# Editing a nanobody against a Thermoproteota endonuclease

The target is an endonuclease from a Thermoproteota archaeon.

Target sequence: MEIKEKGKKYERELVELLKKYGWHSRRIPASLLDVIATKNDRIAVFEVKFTKEEKIKILKEQVANLYDWLSFFSYYPKKEAIIAVKFKRKGWKFINVKEIKDYSISCDMINTWIPWE

Starting nanobody, numbered sequentially rather than by an antibody scheme: QVQLVESGGGLVQPGGSLRLSCAASGFTFDGRIVAWFRQAPGKEREGVSWLLVIIGVATYVDSVKDRFTISRHNANNTVYLQMNMLKPEDTAIYYCAAAKLGRPSRGASAFDYWGQGTQVTVSS

Modelled complex:
């Protein structure tokens, strides 16, 4: 079983979580954006990661891709770029990434974005 | 073999409405950005409206926002452009285009599949 097939599992899990909290959400078949969701006047685009470790590095190129997608949707008043990490046996962390730079995301960080609000 | 066919163009008075259709054969629109471009005489082809089909989210060039609506109905393989409050400057050949999967680009170079176009003329 390929690692990218496991990545698709967690993308689907995120889509279902978002739907549970009222988002209209889909996986994108293309490899450049993992998940997109809308709710009211909000649009959120997601990079989805899974790790067995306690932290993971997200490269600025991945963040830049999220902002490319957000710039495409220029008419949403609330545009959000989110890194969503599933930490094995520790759950999801959601980080709203407001700058194009490298990030180190740990299972101990406080969420700066949450799907239920 | 991939084919896009536009229809619905014509002559209309200022303030009127038209609905353009783009029917696809040989592929599905799912997972793609579908767009309407237009080209007026002596001008470069310009993007008008874009739809990320899988989630139904659209964007528009400023000059047509609030007047044009791009959509896909539940029917497969057809995208529409509803054009309201038409102005003489909307006169152009309108082209349907579909992007390769992958990147969010609004530029014509990102679109591999094109229809032959349908003429829209807005004149008193």
């Amino acid at each position: 079983m390929e690692i990218k097939e496991k990545g698709k599992k967690y993308e689907r899990e995120l889509v279902e979580l978002l739907k549970k909290y009222g988002w209209h959400s889909r996986r994108i078949p293309a490899s450049l954006l993992d998940v997109i969701a809308t709710k009211n006047d909000r649009i959120a685009v997601f990079e989805v990661k899974f790790t067995k470790e306690e932290k993971i590095k997200i490269l600025k190129e991945q963040v830049a891709n999220l902002y490319d997608w957000l710039s495409f949707f220029s008419y949403y008043p609330k545009k959000e770029a989110i890194i969503a990490v599933k930490f094995k046996r520790k759950g999801w962390k959601f980080i709203n990434v407001k700058e194009i730079k490298d990030y180190s995301i740990s299972c101990d960080m406080i969420n700066t974005w949450i799907p239920w609000e | 073999q991939v084919q896009l066919v536009e229809s619905g163009g014509g002559l209309v008075q200022p303030g009127g409405s038209l609905r353009l259709s783009c029917a696809a054969s040989g592929f599905t629109f799912d997972g793609r950005i579908v767009a309407w471009f237009r080209q007026a005489p002596g001008k470069e082809r310009e993007g008008v409206s874009w739809l990320l089909v899988i989630i139904g989210v659209a964007t528009y060039v400023d000059s047509v926002k609030d007047r044009f609506t791009i959509s896909r109905h539940n029917a497969n393989n057809t995208v529409y452009l509803q054009m309201n409050m038409l102005k003489p400057e909307d006169t152009a050949i309108y082209y349907c285009a579909a992007a390769k999967l992958g990147r969010p680009s609004r530029g014509a170079s990102a679109f591999d599949y094109w229809g032959q176009g349908t003429q829209v003329t807005v004149s008193s």

All structures and binding effects here are model predictions, so experiments might show something different.

1. The first design makes the nanobody edits R32Y, V57A and F111Y, and it ranks higher than the start. In CDR2, alanine at 57 keeps valine's packing against target F73 and Y76. Binder Y32 makes no lasting contact, Y111 only grazes target F72, and the backbone of framework Y60 loses its hydrogen bond to target Y75. The contacts do not explain the gain, but all three edits carry forward in the best design so far, the incumbent.

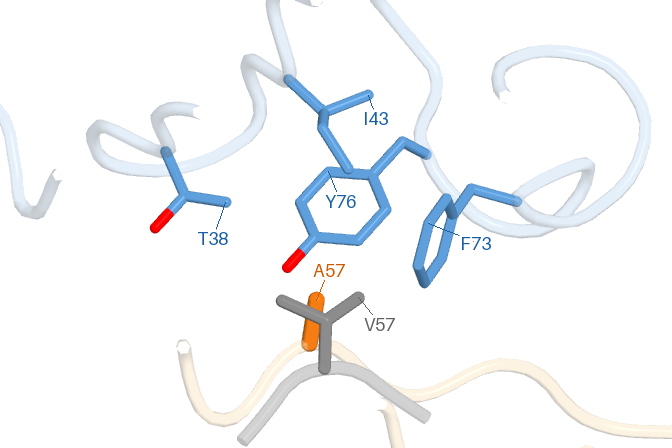
V57A near target T38, I43, F73 and Y76, with the old side chain gray, the new one orange and target residues blue. In every panel, a dashed line is a polar contact in that particular model; the description keeps to bonds found in a majority of the models.

2. With I54G, A58M and P104E, the modelled interface deteriorates sharply. Glycine gives up CDR2's packing on target R26, while methionine at 58 stays peripheral. In CDR3, P104 rests against target D68, W69 and F72, whereas glutamate finds no steady partner. An acid may be unwelcome so close to D68, though the edits cannot be judged separately.

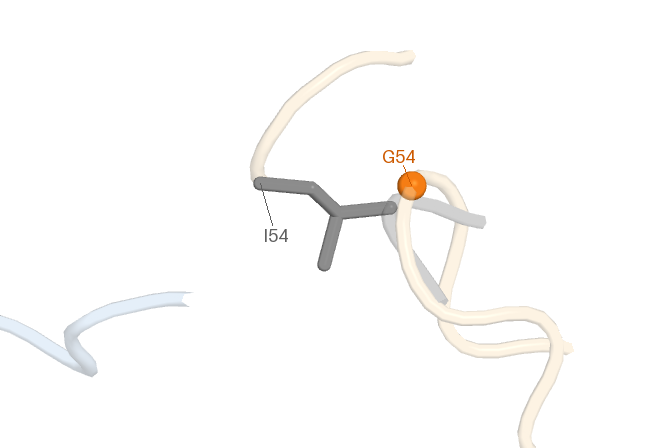
I54G, with the old binder superimposed on the new pose.

3. Combining I33V, P104D and S105L has a strongly negative predicted effect. Aspartate at 104 loses the proline's contacts, as glutamate does, and the shorter valine in CDR1 hardly reaches target F72. Leucine at 105 does settle against F72, but apparently cannot make up for these losses.

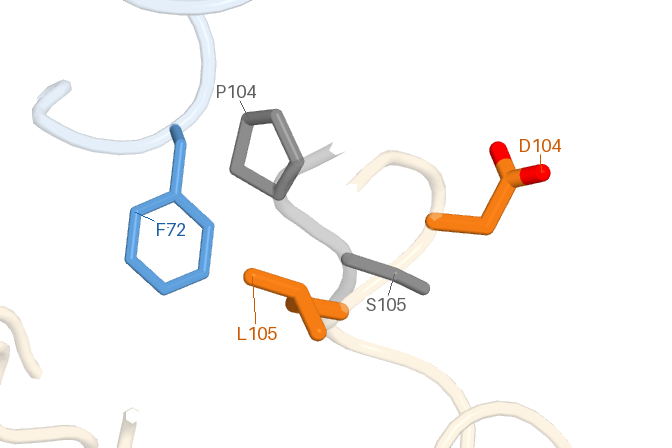
P104D and S105L near target F72, with the old binder superimposed on the new pose.

4. The design with I55T, A57P and S105H ranks far lower than the incumbent and cannot be placed reliably on the target. In the incumbent, I55 lies against target H24, S25 and I36, with a backbone hydrogen bond to H24. Threonine offers less nonpolar surface there, and proline at 57 could distort CDR2, though histidine at 105, near target F72, may also contribute.

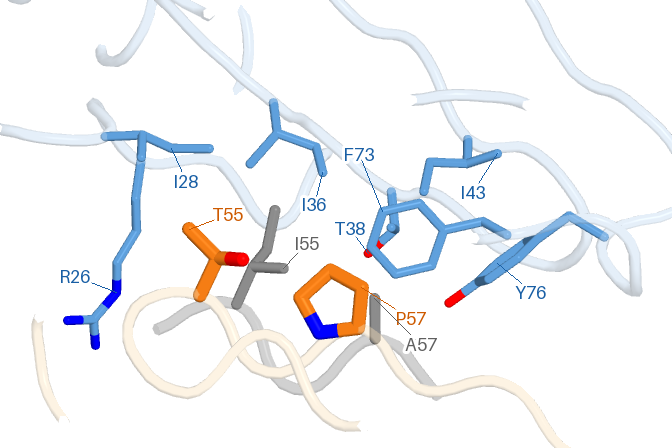
I55T and A57P with target R26, I36, F73 and Y76.

5. Pairing I55L with A58I gives a negative predicted effect. Leucine spreads onto target R26, A37 and T38 but loses the backbone hydrogen bond to H24. Isoleucine at 58 turns a glancing contact with target Y75 into real packing. Broader contact is not enough here, perhaps because the alignment of the CDR2 backbone matters more.

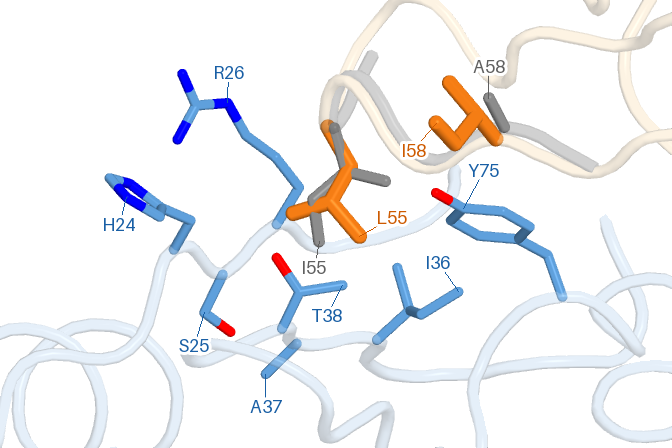
I55L and A58I with target H24, R26, I36, T38 and Y75.

6. T59K, L101S and Y111V come next, and the modelled interface deteriorates badly, leaving no dependable pose. The incumbent's T59 sits on target F72 and F73, its L101 on target I28, and its Y111 at the edge of F72. A charge against aromatic rings and a small polar group against isoleucine are both plausible liabilities.

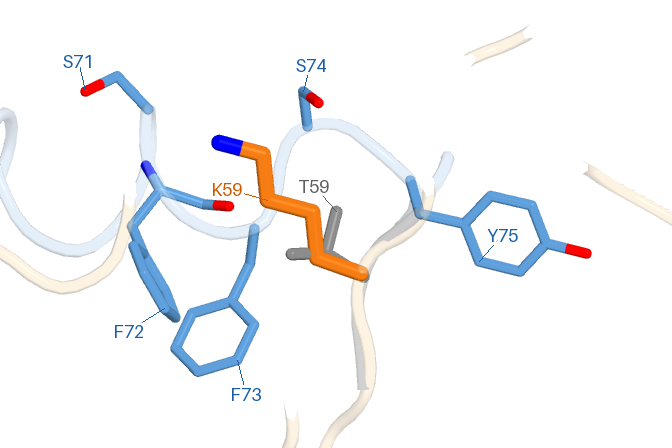
T59K near target F72, F73 and S74, with the variant overlaid on the earlier pose.

7. With L101P alone, the modelled interface improves, and this design becomes the incumbent. Proline keeps leucine's contact with target I28 and also reaches W69. Its ring supplies a compact nonpolar surface while restricting the backbone, so it may hold CDR3 in a shape that suits this patch.

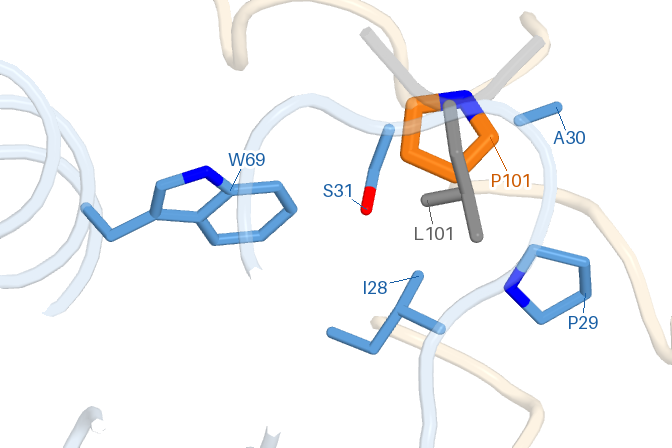
L101P among target I28, P29, A30, S31 and W69.

8. For A57S, A58E and Y111V together, the predicted effect is strongly negative. The pose is too uncertain to read new contacts. Serine and glutamate bring polarity and charge to the part of CDR2 beside target F73 and Y76, while valine removes a ring near target F72. Any of these could be responsible.

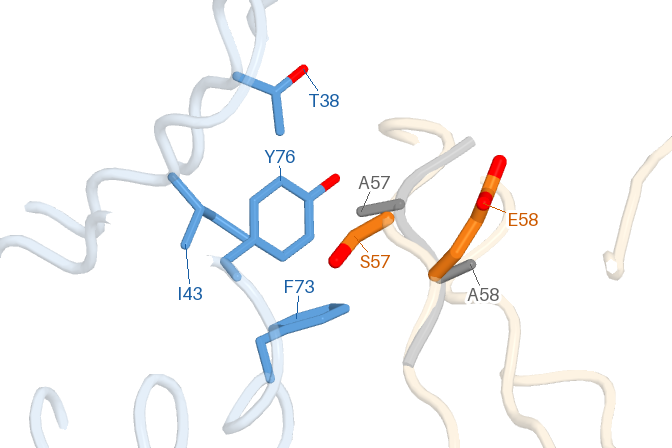
A57S and A58E near target F73 and Y76, with the variant overlaid on the earlier pose.

9. On its own, I54W ranks far lower. Tryptophan retains the packing on target R26 and adds I28, and other contacts appear, including a hydrogen bond from binder T59 to target S74. These gains do not explain the drop. The large indole may simply be hard to accommodate here.

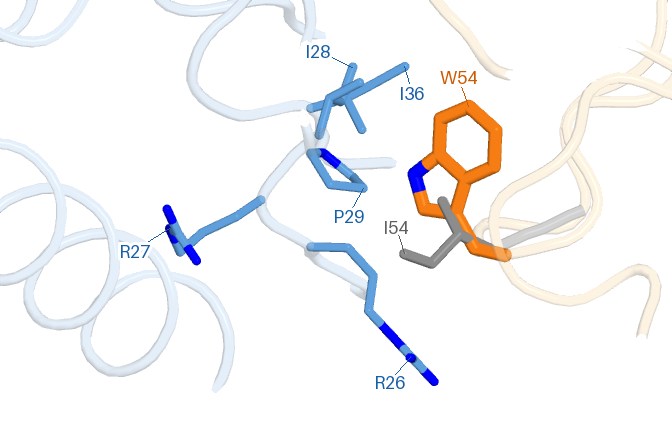
I54W beside target R26, R27, I28, P29 and I36.

10. When A57H and G102D are introduced, the modelled interface deteriorates severely, and no convincing placement emerges. Histidine may crowd the spot where alanine meets target F73 and Y76. Aspartate adds charge and restricts flexibility where binder G102 forms a backbone-to-backbone hydrogen bond with target A30.

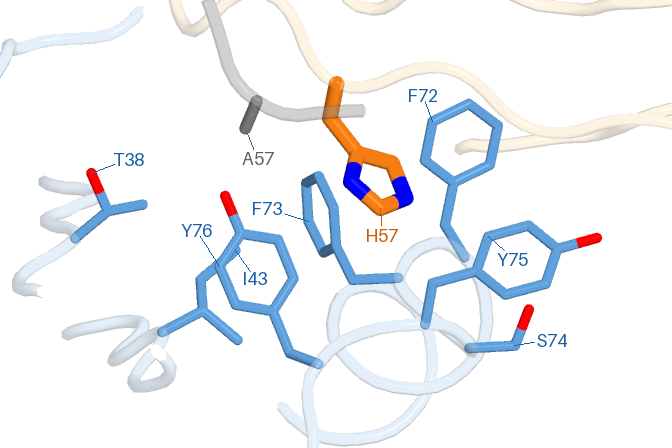
A57H with target T38, I43, F73 and Y76.

11. P101V with R106D ranks far below the incumbent, again without a trustworthy pose. Valine removes the proline ring lying on target I28 and W69. Binder R106 packs against target F72 and hydrogen-bonds to its backbone and to S74, a role that a short aspartate, lacking side-chain donors, is unlikely to fill.

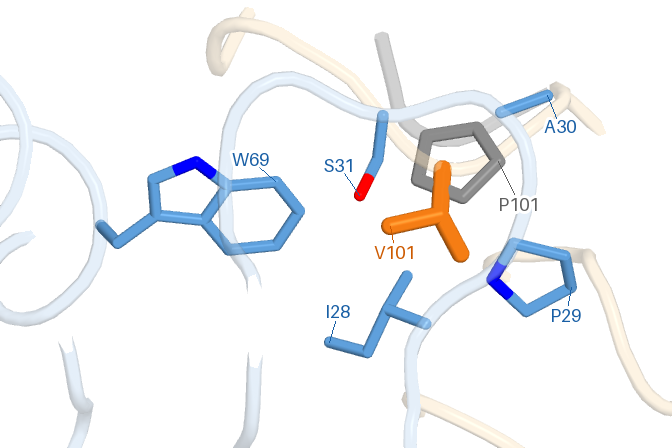
P101V near target I28, S31 and W69.

12. The predicted effect of A57S plus P101Y is large and negative. Serine keeps the packing on target F73 and Y76 and adds a hydrogen bond to Y76. Tyrosine holds target I28 but loses W69, and binder T59 trades its packing on target F72 and F73 for a hydrogen bond to S74. New polar contacts seem a poor substitute for the lost aromatic packing.

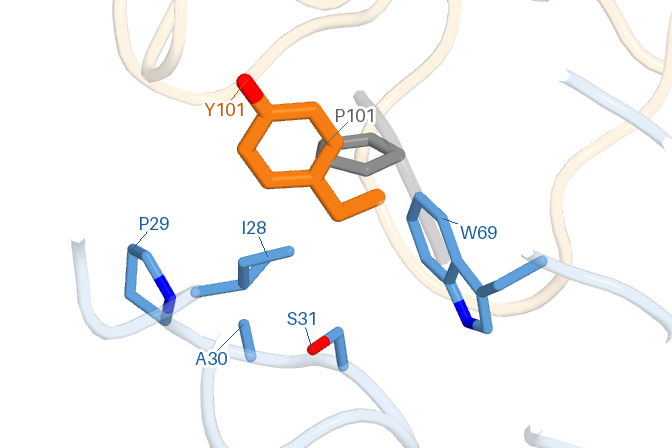
P101Y beside target I28, P29 and W69.

13. The single edit W50Y leaves the ranking essentially unchanged, and the incumbent keeps its tryptophan. Either side chain packs against target F72, which suggests that a smaller aromatic ring is sufficient at this CDR2 position.

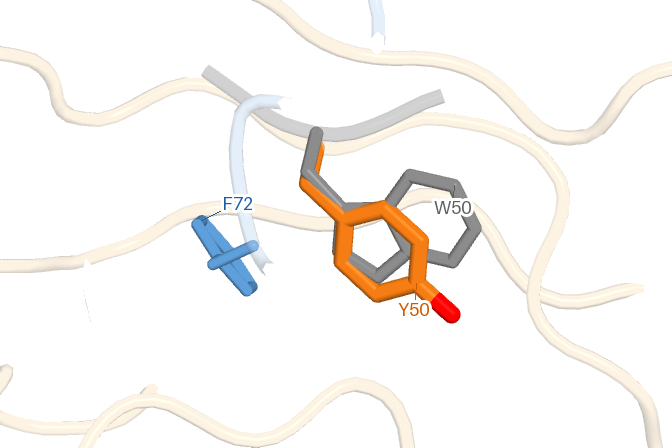
W50Y next to target F72.

14. With W50F and I55R, the modelled interface deteriorates greatly, and the nanobody's position becomes uncertain. Since tyrosine is tolerated at 50, suspicion falls on the arginine, which puts a long, charged side chain where isoleucine meets target H24, R26 and I36. Repulsion from R26 is plausible, although neither edit is tested alone.

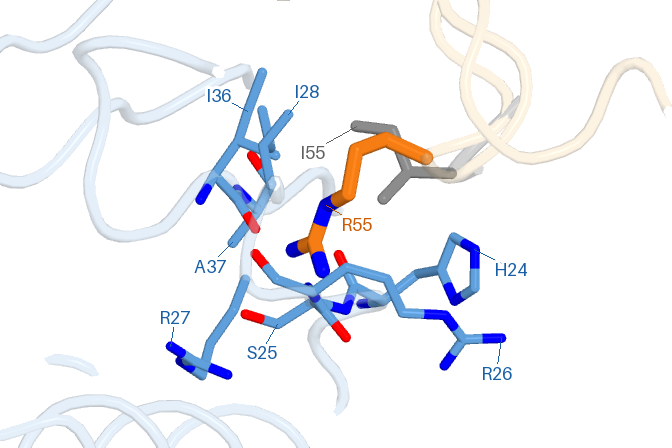
I55R near target H24, R26 and I36, with the variant overlaid on the earlier pose.

15. D30E and G102T have a positive predicted effect, and both enter the incumbent. In CDR1, aspartate has no steady partner, but the longer glutamate forms a salt bridge with target R26. In CDR3, threonine's side chain takes over hydrogen bonding to the backbone of target A30, while its own backbone pairs with that of target L32. Binder P104 also regains packing on target D68. Either edit, or both, could account for the gain.

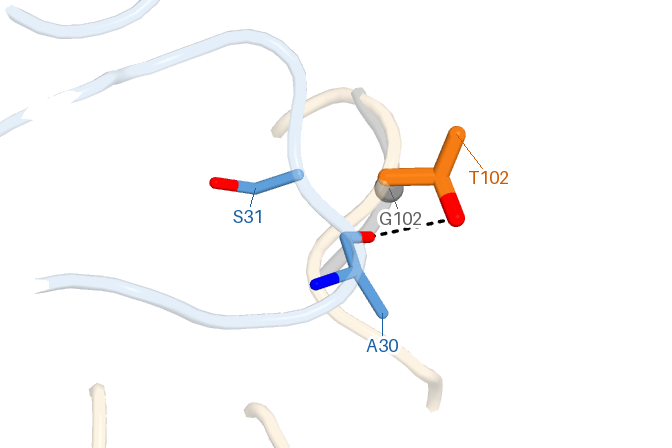
G102T beside target A30 and S31.

16. The design carrying P101R and P104V ranks far lower. Valine preserves the contacts with target D68, W69 and F72. Arginine keeps target I28 and hydrogen-bonds to the backbone of P29, but leaves S31 and W69, and neighbouring binder T102 loses its hydrogen bonds to target A30 and L32. The contacts point toward position 101, without clearing the valine.

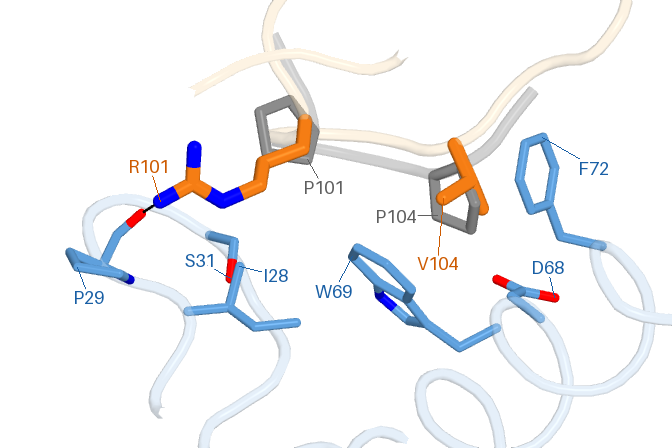
P101R and P104V with target I28, P29, D68, W69 and F72.

17. P101L restores the starting residue, and the modelled interface deteriorates steeply. Leucine still touches target I28 and W69, but contact with S31 goes, as do binder T102's hydrogen bonds to target A30 and L32. This isolated edit suggests that proline's value lies less in reaching W69 than in positioning the adjoining backbone.

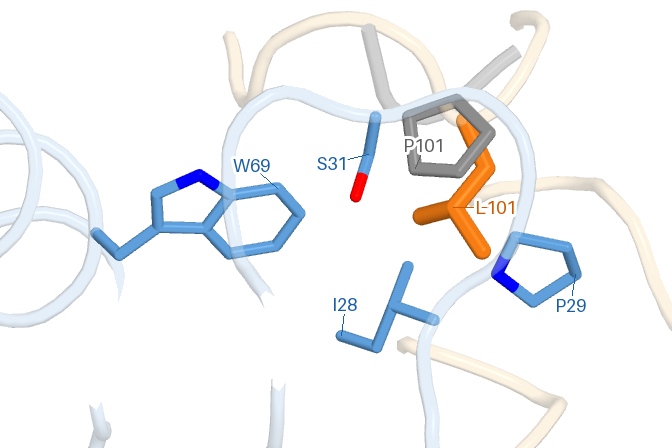
P101L with target I28, P29, S31 and W69.

18. I54P combined with T102Q ranks lower than the incumbent. Proline retains the backbone hydrogen bond to target R26 but shifts its packing from R26 to I28. Glutamine keeps the backbone pairing with target L32 and packs against it, yet loses the hydrogen bond to A30. Either loss could account for the decline.

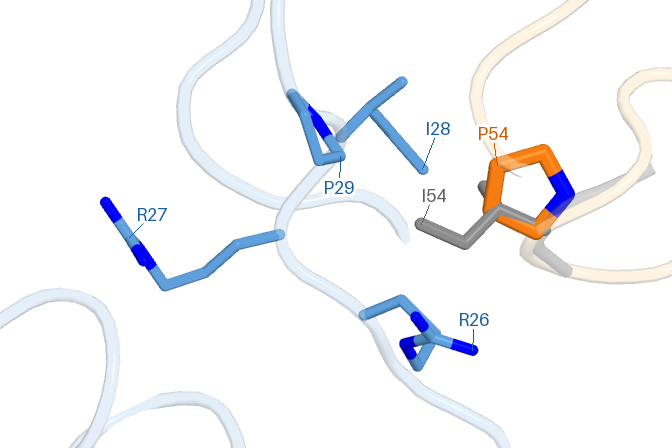
I54P near target R26, R27, I28 and P29.

The best overall is design 15, which carries D30E, R32Y, V57A, L101P, G102T and F111Y. It ranks far higher than the start, and its interface is predicted with confidence.

Final sequence: QVQLVESGGGLVQPGGSLRLSCAASGFTFEGYIVAWFRQAPGKEREGVSWLLVIIGAATYVDSVKDRFTISRHNANNTVYLQMNMLKPEDTAIYYCAAAKPTRPSRGASAYDYWGQGTQVTVSS

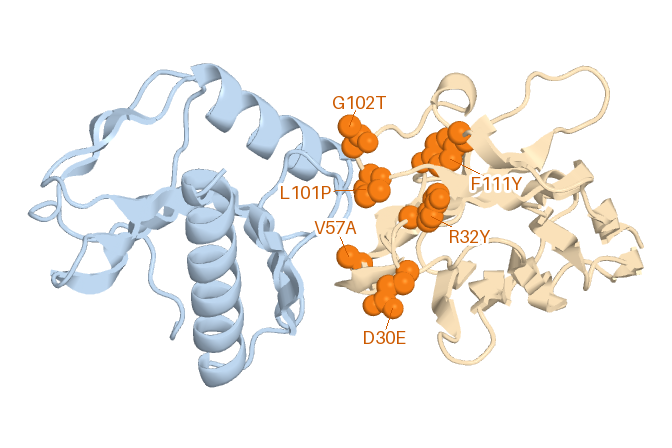
The final complex, with the target pale blue, the binder pale orange and side chains that differ from the start as orange spheres.

The predictions favor a binder that covers the target's aromatic patch with mostly nonpolar surface. Binder I33, W50, T59, P104 and R106 surround target F72, with tyrosine an acceptable alternative at 50. Binder L52 meets target W69 and F73, a small alanine at 57 fits against target F73 and Y76, and framework K65 lies on target Y75. Along the target strand from H24 to R26, isoleucines at binder 54 and 55 are preferred, combining packing with backbone hydrogen bonds.

In CDR3, the favored arrangement is proline at 101 followed by threonine, whose hydroxyl and backbone engage the target loop at A30 and L32. Charged side chains appear best placed where they have specific partners: binder E30 with target R26, binder R103 with target D68, and binder R106 with target S74 and the F72 backbone.

The clearest things to avoid in these predictions are tryptophan at 54 and losing proline at 101. Acids at 102, 104 or 106, positive charge at 55 or 59, and polar residues at 57 also look unfavorable, though they appear only alongside other edits. Extra contacts do not by themselves improve predicted binding, particularly when they come at the expense of backbone hydrogen bonds or aromatic packing.